# Designing a minibinder against a DUF3786 domain-containing protein

Our target is a DUF3786 domain-containing protein from the TACK group.

Target sequence: MEARSTLRPSDLIDIRGFEGGQAHHRFLVESLKQRLPVIKHLSRDDAARVAEALGGELVDFKIDEATEWALKVSPFKGFYIYFVLQRYSPEFEDRLLAFYNKEAPELGVPAEDASDFTVLYANAIIYAARRTLNRELPRLSRYL

Starting minibinder: MSKKKKEKILKKIKKLAKEGKKEVDEEGKIVGIYRAFADLLEIAQKLGNFELMAIIMKESKDVDPDNKKEAIKAFKKGIKAIKAAVADEDDDDD

Here is the predicted structure of the unmutated complex.
């Protein structure tokens, strides 16, 4: 039970940690909130299957006790996006958040591109869920 | 997919292949490769083709964006995959 390398909140940043990222924060929060009605239906086992389909993985990371899963994807080597689902329902609204490794800005990733990848990969999570899970999920639009 | 929509997508792919390669070649920068791949994924998403998105994502995930040769190779694979998927949809139906 000795110490293992575990992903801690201090290892991650949100979009505001990128140069100019403050300008993208509200858009990204709203974009993830719009996708939450589908993504919140993914159990930890569901998220693991979805991650595998995307070439990503679940990681051992918690914001708090409500954290159900954290799904890591990598658009490029050294740039990681972590989608984190906090399960509070039925008492409170669930939350879907996105974080990045704190080294990502050093790669020169522009905040707007990081934001675009985050939304595209959130969409990919939904597509993967519809293809790999054997049940109906709510539709968000004719595309998702 | 309609013939007109297919032609629009193929034109986008041709433009992207030219501009994406140019941006990587001329910039030699991480910025160019990020934009180019985001555009590839957007096209795959508009096609509604998850397998294509997954192929592109799996090609890019281990690419060092500072390695121009790796980035161009992965980008060309993505372009080829999209072209094949578009051709397959129309020709196989008829």
């Amino acid at each position: 039970m000795e110490a293992r390398s575990t992903l801690r909140p201090s290892d991650l940043i949100d979009i505001r940690g990128f140069e100019g990222g403050q300008a993208h924060h509200r858009f990204l929060v709203e974009s993830l909130k719009q996708r939450l009605p589908v993504i919140k239906h993914l159990s930890r086992d569901d998220a693991a299957r979805v991650a595998e389909a995307l070439g990503g993985e679940l990681v051992d990371f918690k914001i708090d006790e409500a954290t159900e899963w954290a799904l890591k994807v990598s658009p490029f080597k050294g740039f990681y996006i972590y989608f984190v689902l906090q399960r509070y329902s039925p008492e409170f609204e669930d939350r879907l958040l996105a974080f990045y490794n704190k080294e990502a800005p050093e790669l020169g990733v522009p905040a707007e591109d990081a934001s675009d990848f985050t939304v595209l990969y959130a969409n990919a999570i939904i597509y993967a869920a519809r293809r790999t899970l054997n049940r109906e999920l709510p539709r968000l639009s004719r595309y998702l | 997919m309609s013939k007109k929509k297919k032609e629009k997508i193929l034109k986008k792919i041709k433009k992207l292949a030219k501009e994406g390669k140019k941006e990587v070649d001329e910039e030699g920068k991480i910025v160019g490769i990020y934009r180019a791949f985001a555009d590839l994924l957007e096209i795959a998403q508009k096609l509604g083709n998850f397998e294509l998105m997954a192929i592109i994502m799996k090609e890019s995930k281990d690419v060092d964006p500072d390695n121009k040769k790796e980035a161009i190779k992965a980008f060309k694979k993505g372009i080829k995959a999209i072209k094949a998927a578009v051709a397959d949809e129309d020709d196989d139906d008829d």

Every structure and every effect on binding here is a plausible estimate from a structure prediction model; nothing has been measured.

## Helices 2 and 3 on the target

The starting design is our first baseline. The first design carries Y34R + F37K + A38G + E42L, all on the binder's helix 2. In the baseline, Tyr34 covers the target's Phe76, Val109, Pro110, Asp113 and Phe117. Phe37 rests against Phe76 and Phe117, Ala38 against Phe117, and Glu42 only grazes Leu120. The design underperforms the baseline in silico. Arg34 gains a salt bridge with Asp113 but gives up Val109 and Pro110, and Lys37 trades Phe76 for hydrogen bonds to Tyr121 and the backbone of Pro75. Gly38 makes only slight contact, while Leu42 now sits on Leu120. Probably the new polar contacts don't repay the lost aromatic packing.

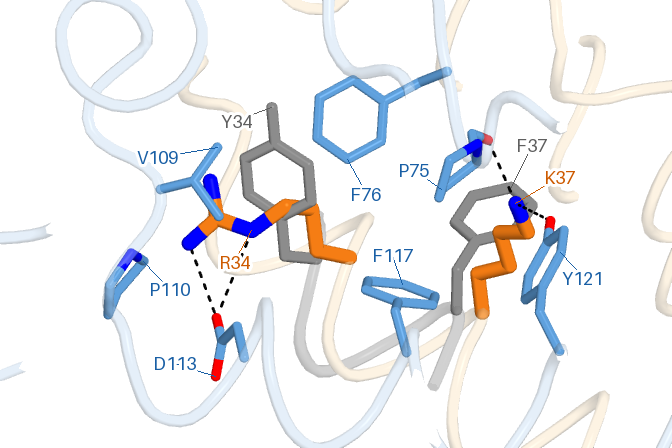
Y34R and F37K, old side chains gray and new ones orange, with the target's Pro75, Phe76, Val109, Pro110, Asp113, Phe117 and Tyr121 in blue. Here and below, any dashes link polar atoms that lie close in one sampled model; a bond that most other predictions lack is treated as absent in the text.

Next, V31I + F50L + K58E + K61S. Val31 on helix 2 touches the target's Pro110. On helix 3, Phe50 fills a site formed by Ala53, Leu54, Tyr127, Ala128 and Arg131, Lys58 leans on Gly55, and Lys61 meets Gly55, Ser74 and Lys77. Predicted affinity falls. Ile31 keeps Pro110, but Leu50 reaches only Ala128 and Arg131, Glu58 finds no lasting partner, and Ser61 keeps only backbone bonds, to Pro75 and Lys77. Leucine is smaller than phenylalanine and not aromatic, which may leave the site underfilled.

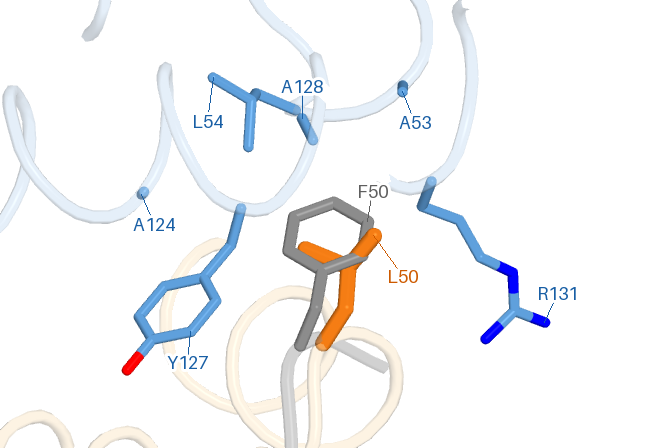
F50L beside the target's Ala53, Leu54, Ala124, Tyr127, Ala128 and Arg131.

Staying on helix 3, we try K58H + D62W. Lys58 rests on the target's Gly55, and Asp62 makes only slight contact with Lys77. The result is a predicted loss. Neither His58 nor Trp62 settles against the target. Binder Lys61 gains a side-chain hydrogen bond to Gly55's backbone but loses its own backbone bond to Ser74, and Val31 loses Pro110. The simplest inference is that Trp62's large apolar surface goes unused.

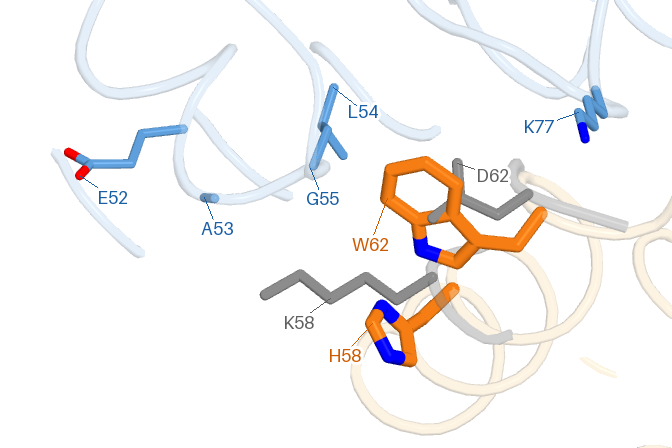
K58H and D62W beside the target's Glu52, Ala53, Leu54, Gly55 and Lys77.

## Around Phe76 and Phe117

Now Y34I + Q45N + E51W + K61Y. Tyr34 has its five-residue footprint, Gln45 packs against the target's Asn123 and Tyr127 and hydrogen-bonds Asn123, Glu51 forms a salt bridge with Arg131, and Lys61 bridges Gly55, Ser74 and Lys77. This design underperforms by a wide margin in silico. Ile34 loses Pro110 and Asp113, Asn45 keeps its hydrogen bond but loses Tyr127, and Tyr61 holds only Ser74. Trp51 hardly meets Arg131; the lost charge pair is one likely cost among several.

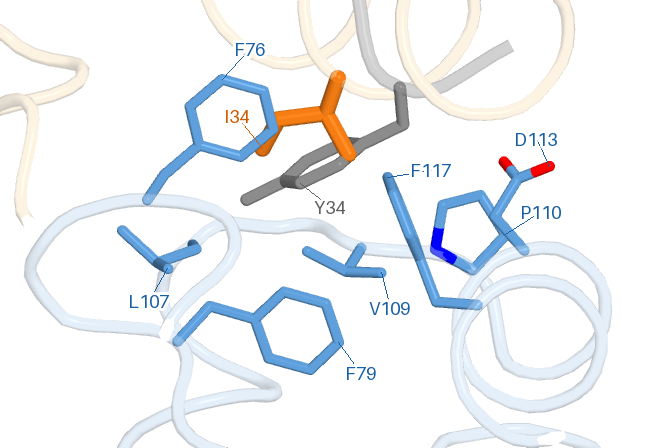
Y34I beside the target's Phe76, Phe79, Leu107, Val109, Pro110, Asp113 and Phe117.

The following design combines I30Q + L41N + K58R + K61E. Ile30 lightly brushes the target's Leu107, and Leu41 sits among Phe117, Leu120 and Tyr121. Lys58 and Lys61 hold their places by Gly55, with Lys61 also at Ser74 and Lys77. Predicted affinity falls steeply, and the model offers no reliable placement, so there are no new contacts to read. Asn41 would put a polar group into apolar surroundings, a plausible part of the problem.

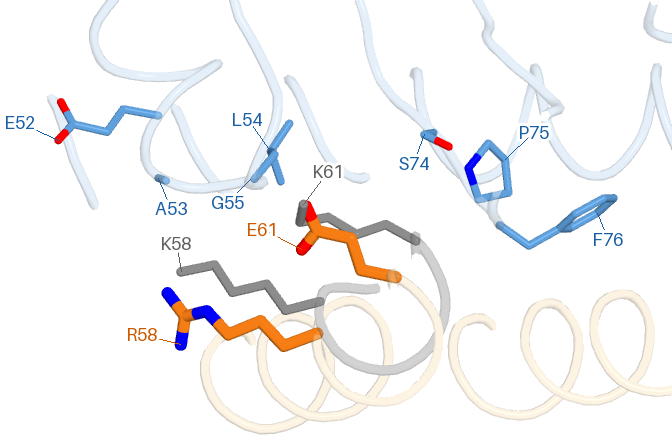
K61E and K58R beside the target's Glu52, Ala53, Leu54, Gly55, Ser74, Pro75 and Phe76.

What about Y34S + R35Y + F37E + K61E? Tyr34 and Phe37 both cover the target's Phe76 and Phe117, Arg35 pairs with Asp113 and Asp116, and Lys61 meets Gly55, Ser74 and Lys77. A large predicted loss follows, again without a dependable pose. An acid in place of Phe37 probably suits two target phenylalanines poorly, though the four substitutions can't be separated.

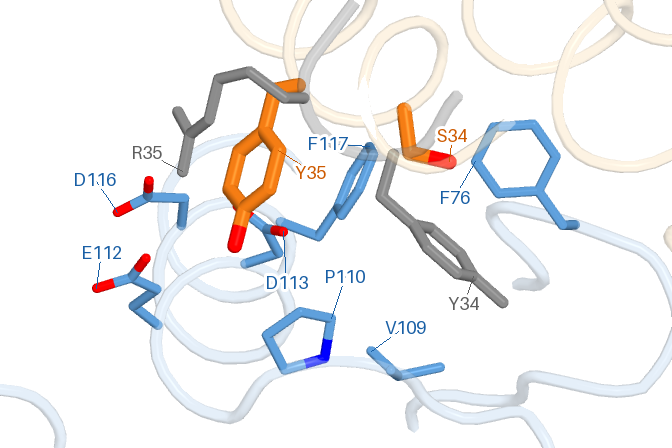
Y34S and R35Y, the variant laid onto the earlier design's pose, with the target's Phe76, Val109, Pro110, Glu112, Asp113, Asp116 and Phe117.

Then comes Y34V + Q45L + S60R + K61I. Tyr34 and Gln45 have the contacts already described, Ser60 touches the target's Phe76 and hydrogen-bonds the backbone of Pro75, and Lys61 sits by Gly55, Ser74 and Lys77. In silico, this one falls far behind the baseline. The binding mode is too uncertain to interpret, but valine is much smaller than tyrosine and may cover less of the target.

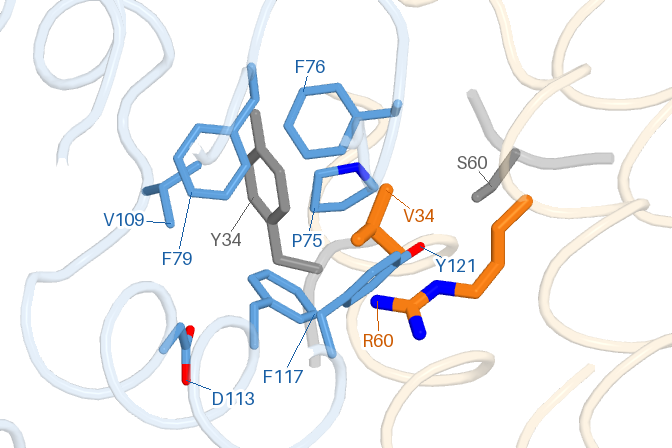
Y34V and S60R beside the target's Pro75, Phe76, Phe79, Val109, Asp113, Phe117 and Tyr121.

## Near Asn123 and Tyr127

Two substitutions next, Q45R + V63E. Gln45 works on the target's Asn123 and Tyr127. Val63, in the loop after helix 3, lies on Phe76 and pairs backbone to backbone with Lys77. The predicted loss is large, and the pose can't be trusted. Glu63 would place a charge where Val63 met an aromatic ring, which may contribute.

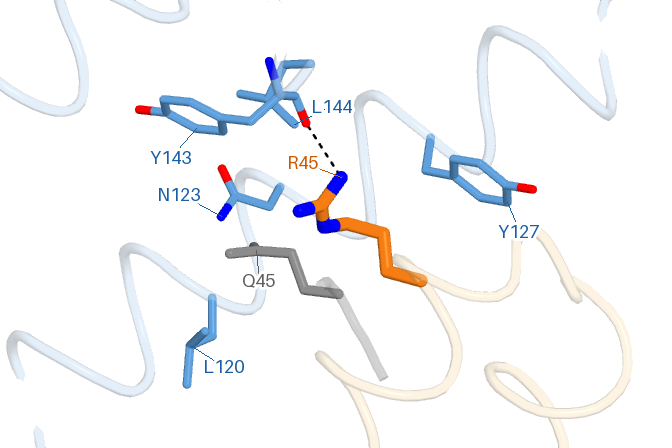
Q45R beside the target's Leu120, Asn123, Tyr127, Tyr143 and Leu144.

L41F + E42R + M53F + V63S changes both helices and the loop. Leu41 contacts the target's Phe117, Leu120 and Tyr121; Glu42 grazes Leu120; Met53 sits on Tyr127; Val63 covers Phe76 and pairs with Lys77. Predicted affinity falls sharply. Phe53 adds Ala124, but Phe41 loses Phe117, Arg42 stays peripheral, and Ser63 keeps only its backbone pairing. Binder Ile33 also loses Phe76, and Tyr34 loses Val109 and Asp113. The smaller, polar Ser63 may weaken the hold on Phe76.

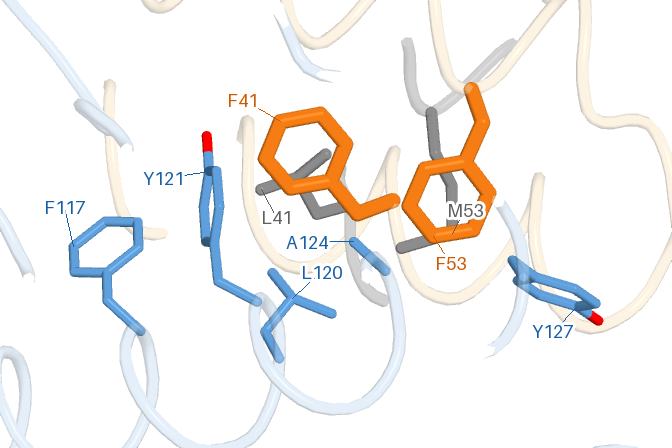
L41F and M53F beside the target's Phe117, Leu120, Tyr121, Ala124 and Tyr127.

Back to position 45, with Q45D + P65V. Gln45 has the same Asn123 and Tyr127 contacts, and loop residue Pro65 rests on the target's Phe76. This design outperforms the baseline in silico and replaces it. Asp45 hydrogen-bonds both Asn123 and Tyr127 and also touches Leu120, while its backbone bonds Tyr127. Val65 keeps Phe76. A compact acid among hydrogen-bonding partners is a reasonable explanation, but the two substitutions come together.

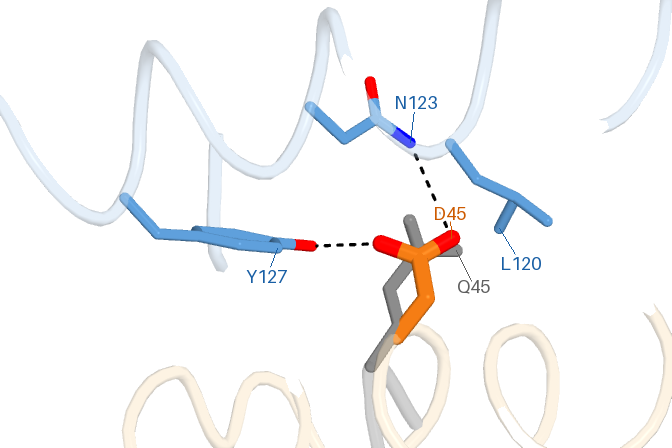
Q45D beside the target's Leu120, Asn123 and Tyr127.

## Charged partners and aromatic neighbors

On the new baseline we test V31G + R35S + E51D + K61H. Val31 lies at the edge of the target's Pro110 and Asp113, Arg35 pairs with Asp113 and Asp116, Glu51 pairs with Arg131, and Lys61 meets Ser74 and Lys77. Predicted affinity is essentially unchanged, so the baseline stays. Ser35 loses both salt bridges, Gly31 loses Pro110, and binder Phe50 loses Ala53. Asp51 keeps its charge pair, and His61 hydrogen-bonds Ser74's backbone. Such contacts may offset the losses, but the group can't show it.

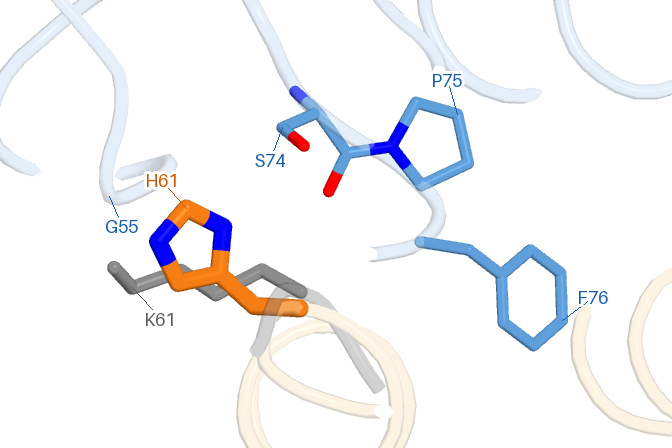
K61H beside the target's Gly55, Ser74, Pro75 and Phe76.

Next, E42Y + F50Y + M53I + K61F. Glu42 grazes the target's Leu120, Phe50 fills its five-residue site, Met53 now touches Ala124 and Tyr127, and Lys61 meets Ser74 and Lys77. The design underperforms severely in silico, with no pose firm enough to read. Tyr50 adds a polar hydroxyl to a largely apolar site, one possible cost.

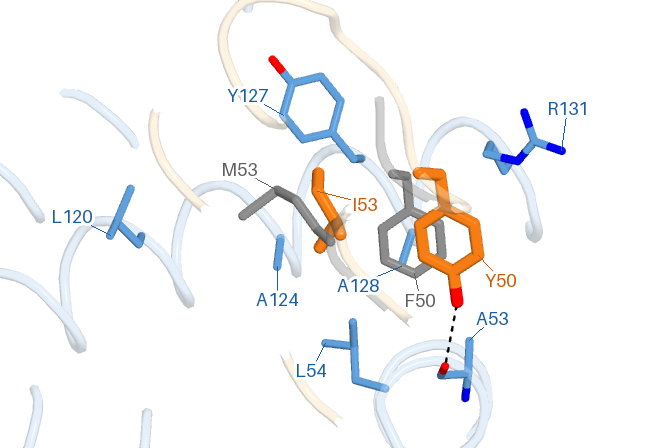
F50Y and M53I beside the target's Ala53, Leu54, Leu120, Ala124, Tyr127, Ala128 and Arg131.

A gentler pair is Y34F + E42Q. In this baseline Tyr34 also touches the target's Gly108 and hydrogen-bonds the backbone of Leu107, and Glu42 still grazes Leu120. The prediction is a near tie, and the baseline remains. Phe34 loses the hydrogen bond yet keeps every packing partner, and Gln42 changes little. That suggests the aromatic ring matters more here than the hydroxyl.

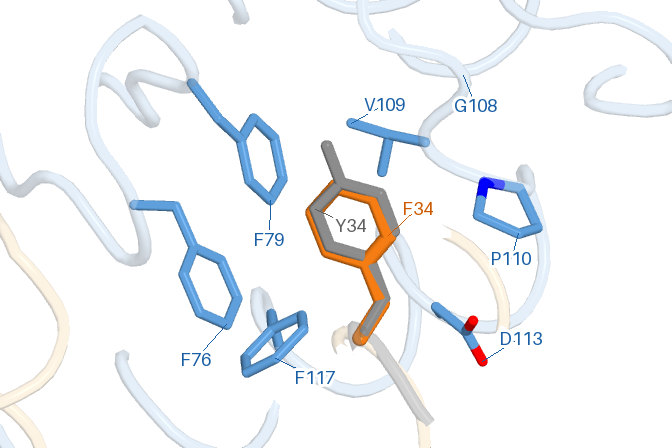
Y34F beside the target's Phe76, Phe79, Gly108, Val109, Pro110, Asp113 and Phe117.

## The loop, the helix ends and the rim

S60I + V63Y targets the end of helix 3 and the loop. Ser60 hydrogen-bonds the backbone of the target's Pro75 and touches Phe76; Val63 covers Phe76 and pairs with Lys77. We see a predicted loss. Ile60 has only glancing contacts, Tyr63 loses Phe76 and the backbone pairing, and binder Phe37 slips off Phe76 too. Isoleucine can't replace serine's side-chain hydrogen bond, a likely contributor.

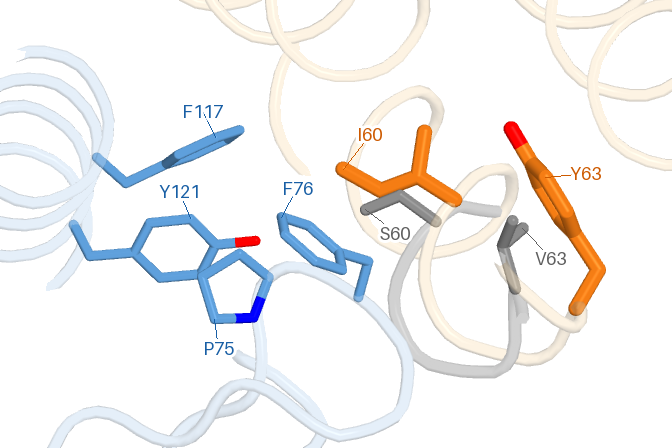
S60I and V63Y beside the target's Pro75, Phe76, Phe117 and Tyr121.

Now K29N + K46E + L47I + K61S. Lys29 has no lasting contact, Lys46 and Leu47 skim the target's Tyr143, and Lys61 meets Ser74 and Lys77. Predicted affinity rises, and this design becomes the baseline. Yet Ser61 keeps only the Lys77 backbone pairing, the other three new residues touch nothing steadily, and Asp45 loses some contacts. The interface doesn't explain the gain.

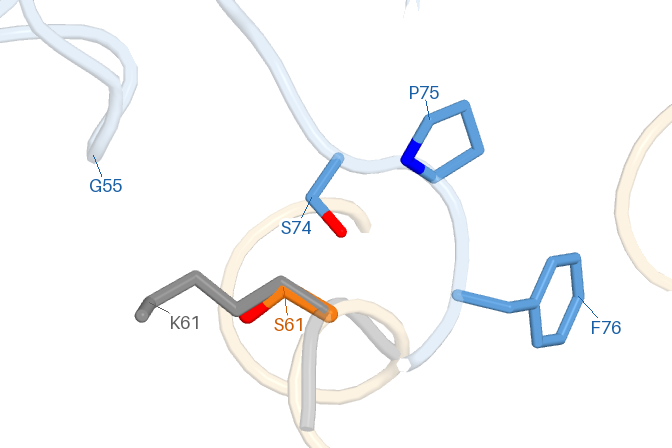
K61S beside the target's Gly55, Ser74, Pro75 and Phe76.

R35E + L41V + E42R + V65Y follows. Arg35 pairs with the target's Asp113 and Asp116, Leu41 contacts Phe117 and Leu120, Glu42 touches Leu120 with its charge uncomfortably near Asp116, and Val65 covers Phe76. In silico, it underperforms by a large margin. Arg42 does gain a salt bridge with Asp116, and Tyr65 spreads over Phe76, Leu107 and Val109. But Val41 loses Phe117, and Glu35 puts like charge beside Asp113, which probably hurts.

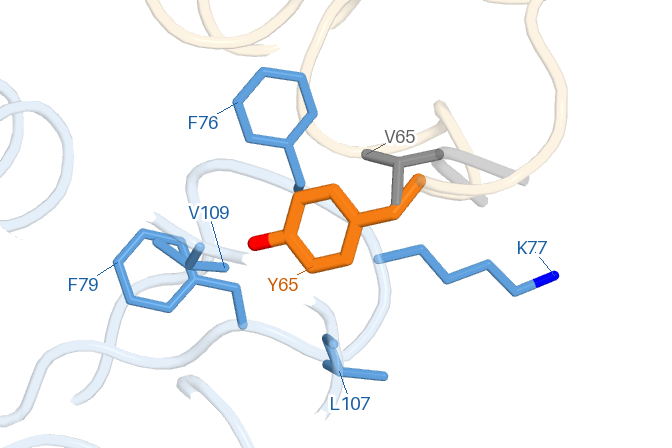
V65Y beside the target's Phe76, Lys77, Phe79, Leu107 and Val109.

## Helix 2 and its surroundings

Consider A38L + D45L + E51W + V63Q. Ala38 sits on the target's Phe117, Asp45 touches Leu120 and hydrogen-bonds Asn123 and Tyr127, Glu51 pairs with Arg131, and Val63 covers Phe76 and pairs with Lys77. A steep predicted loss results, with no credible pose. Leu45 can't make Asp45's side-chain hydrogen bonds, and Trp51 can't form a salt bridge; either may matter.

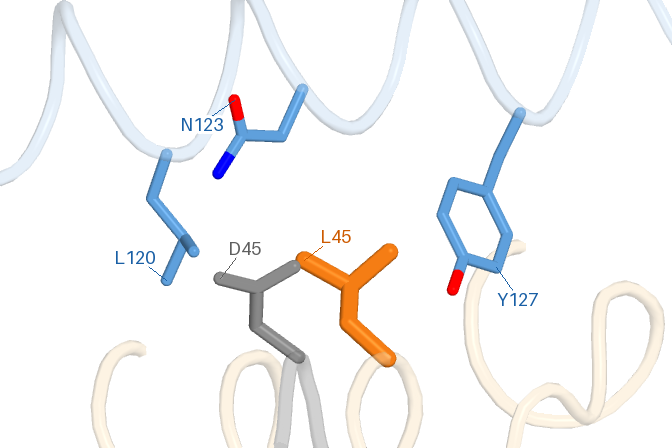
D45L beside the target's Leu120, Asn123 and Tyr127.

F37L + D45E + S61A + D64E looks milder. Phe37 covers the target's Phe76 and Phe117, Asp45 has the contacts just named, Ser61 pairs with Lys77 through its backbone, and Asp64 grazes Lys77. Predicted affinity nevertheless drops far below the baseline. Glu45 keeps both hydrogen bonds but loses Leu120, Ala61 adds Ser74, and Glu64 gains a salt bridge with Lys77. Leu37 loses Phe76, as does binder Ile33, so the missing aromatic ring may be costly.

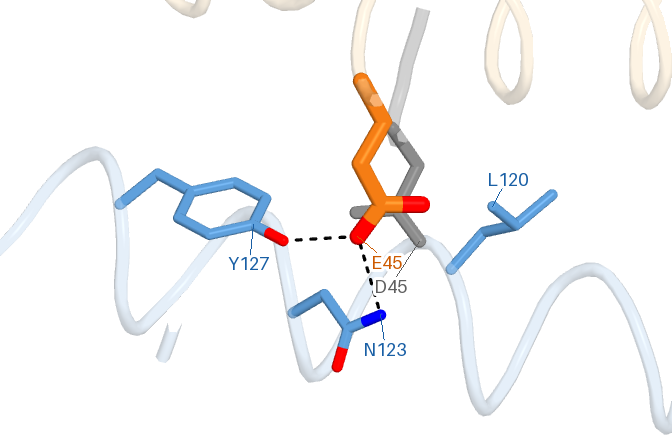
D45E beside the target's Leu120, Asn123 and Tyr127.

Last, I33L + F37W + A38M + M57V. Ile33 and Phe37 cover the target's Phe76, with Phe37 and Ala38 on Phe117; Met57 on helix 3 meets Leu54, Tyr121 and Ala124. This too is a large predicted loss. Met38 adds Asp113 and Asp116, but Val57 loses Ala124, Leu33 has no steady contact, and Trp37 only skims Pro75. Tryptophan's extra bulk may not fit here.

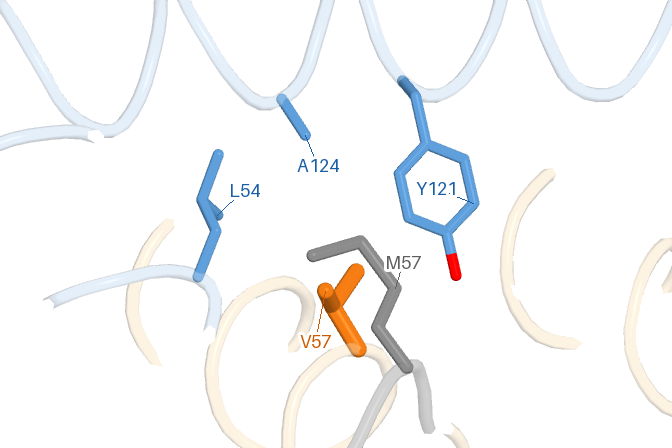
M57V beside the target's Leu54, Tyr121 and Ala124.

The baseline from K29N + K46E + L47I + K61S is therefore the best overall, with Q45D + P65V beneath it. It outperforms the starting design by a large margin in silico.

Final sequence: MSKKKKEKILKKIKKLAKEGKKEVDEEGNIVGIYRAFADLLEIADEIGNFELMAIIMKESSDVDVDNKKEAIKAFKKGIKAIKAAVADEDDDDD

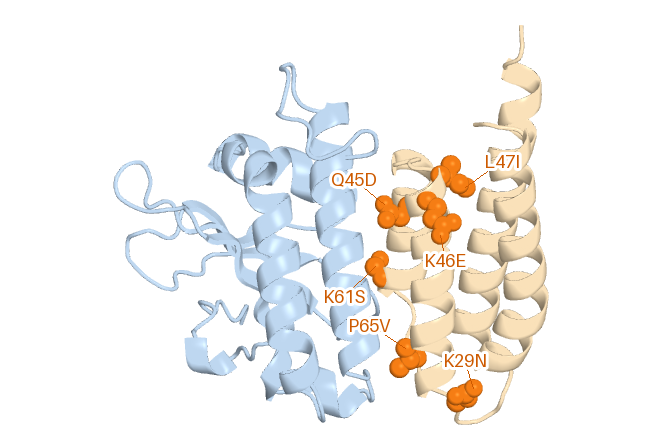
The whole final complex, target pale blue and binder pale orange, with side chains that differ from the start as orange spheres.

## What this target wants from a binder

The predictions favor an apolar, partly aromatic face on helix 2. Position 34 wants an aromatic ring: phenylalanine roughly matches tyrosine, while arginine, isoleucine, serine and valine appear only in losing groups. Position 37 favors phenylalanine over lysine, glutamate, leucine or tryptophan, and position 41 favors leucine. On helix 3, phenylalanine at 50 and methionine at 53 and 57 are the safest choices.

Position 45 favors aspartate, facing the target's Asn123 and Tyr127. At 51, keep an acid for Arg131; tryptophan appears only in large losses. At 35, avoid an acid near Asp113 and Asp116. Arginine suits the charges, though serine is tolerated in one group.

Near the target's Phe76, keep serine at 60 and valine at 63; valine also serves at 65. Position 61 is less clear: serine appears in both a losing and a winning group.

Most of these lessons come from substitutions made together, so treat them as leanings, not isolated effects.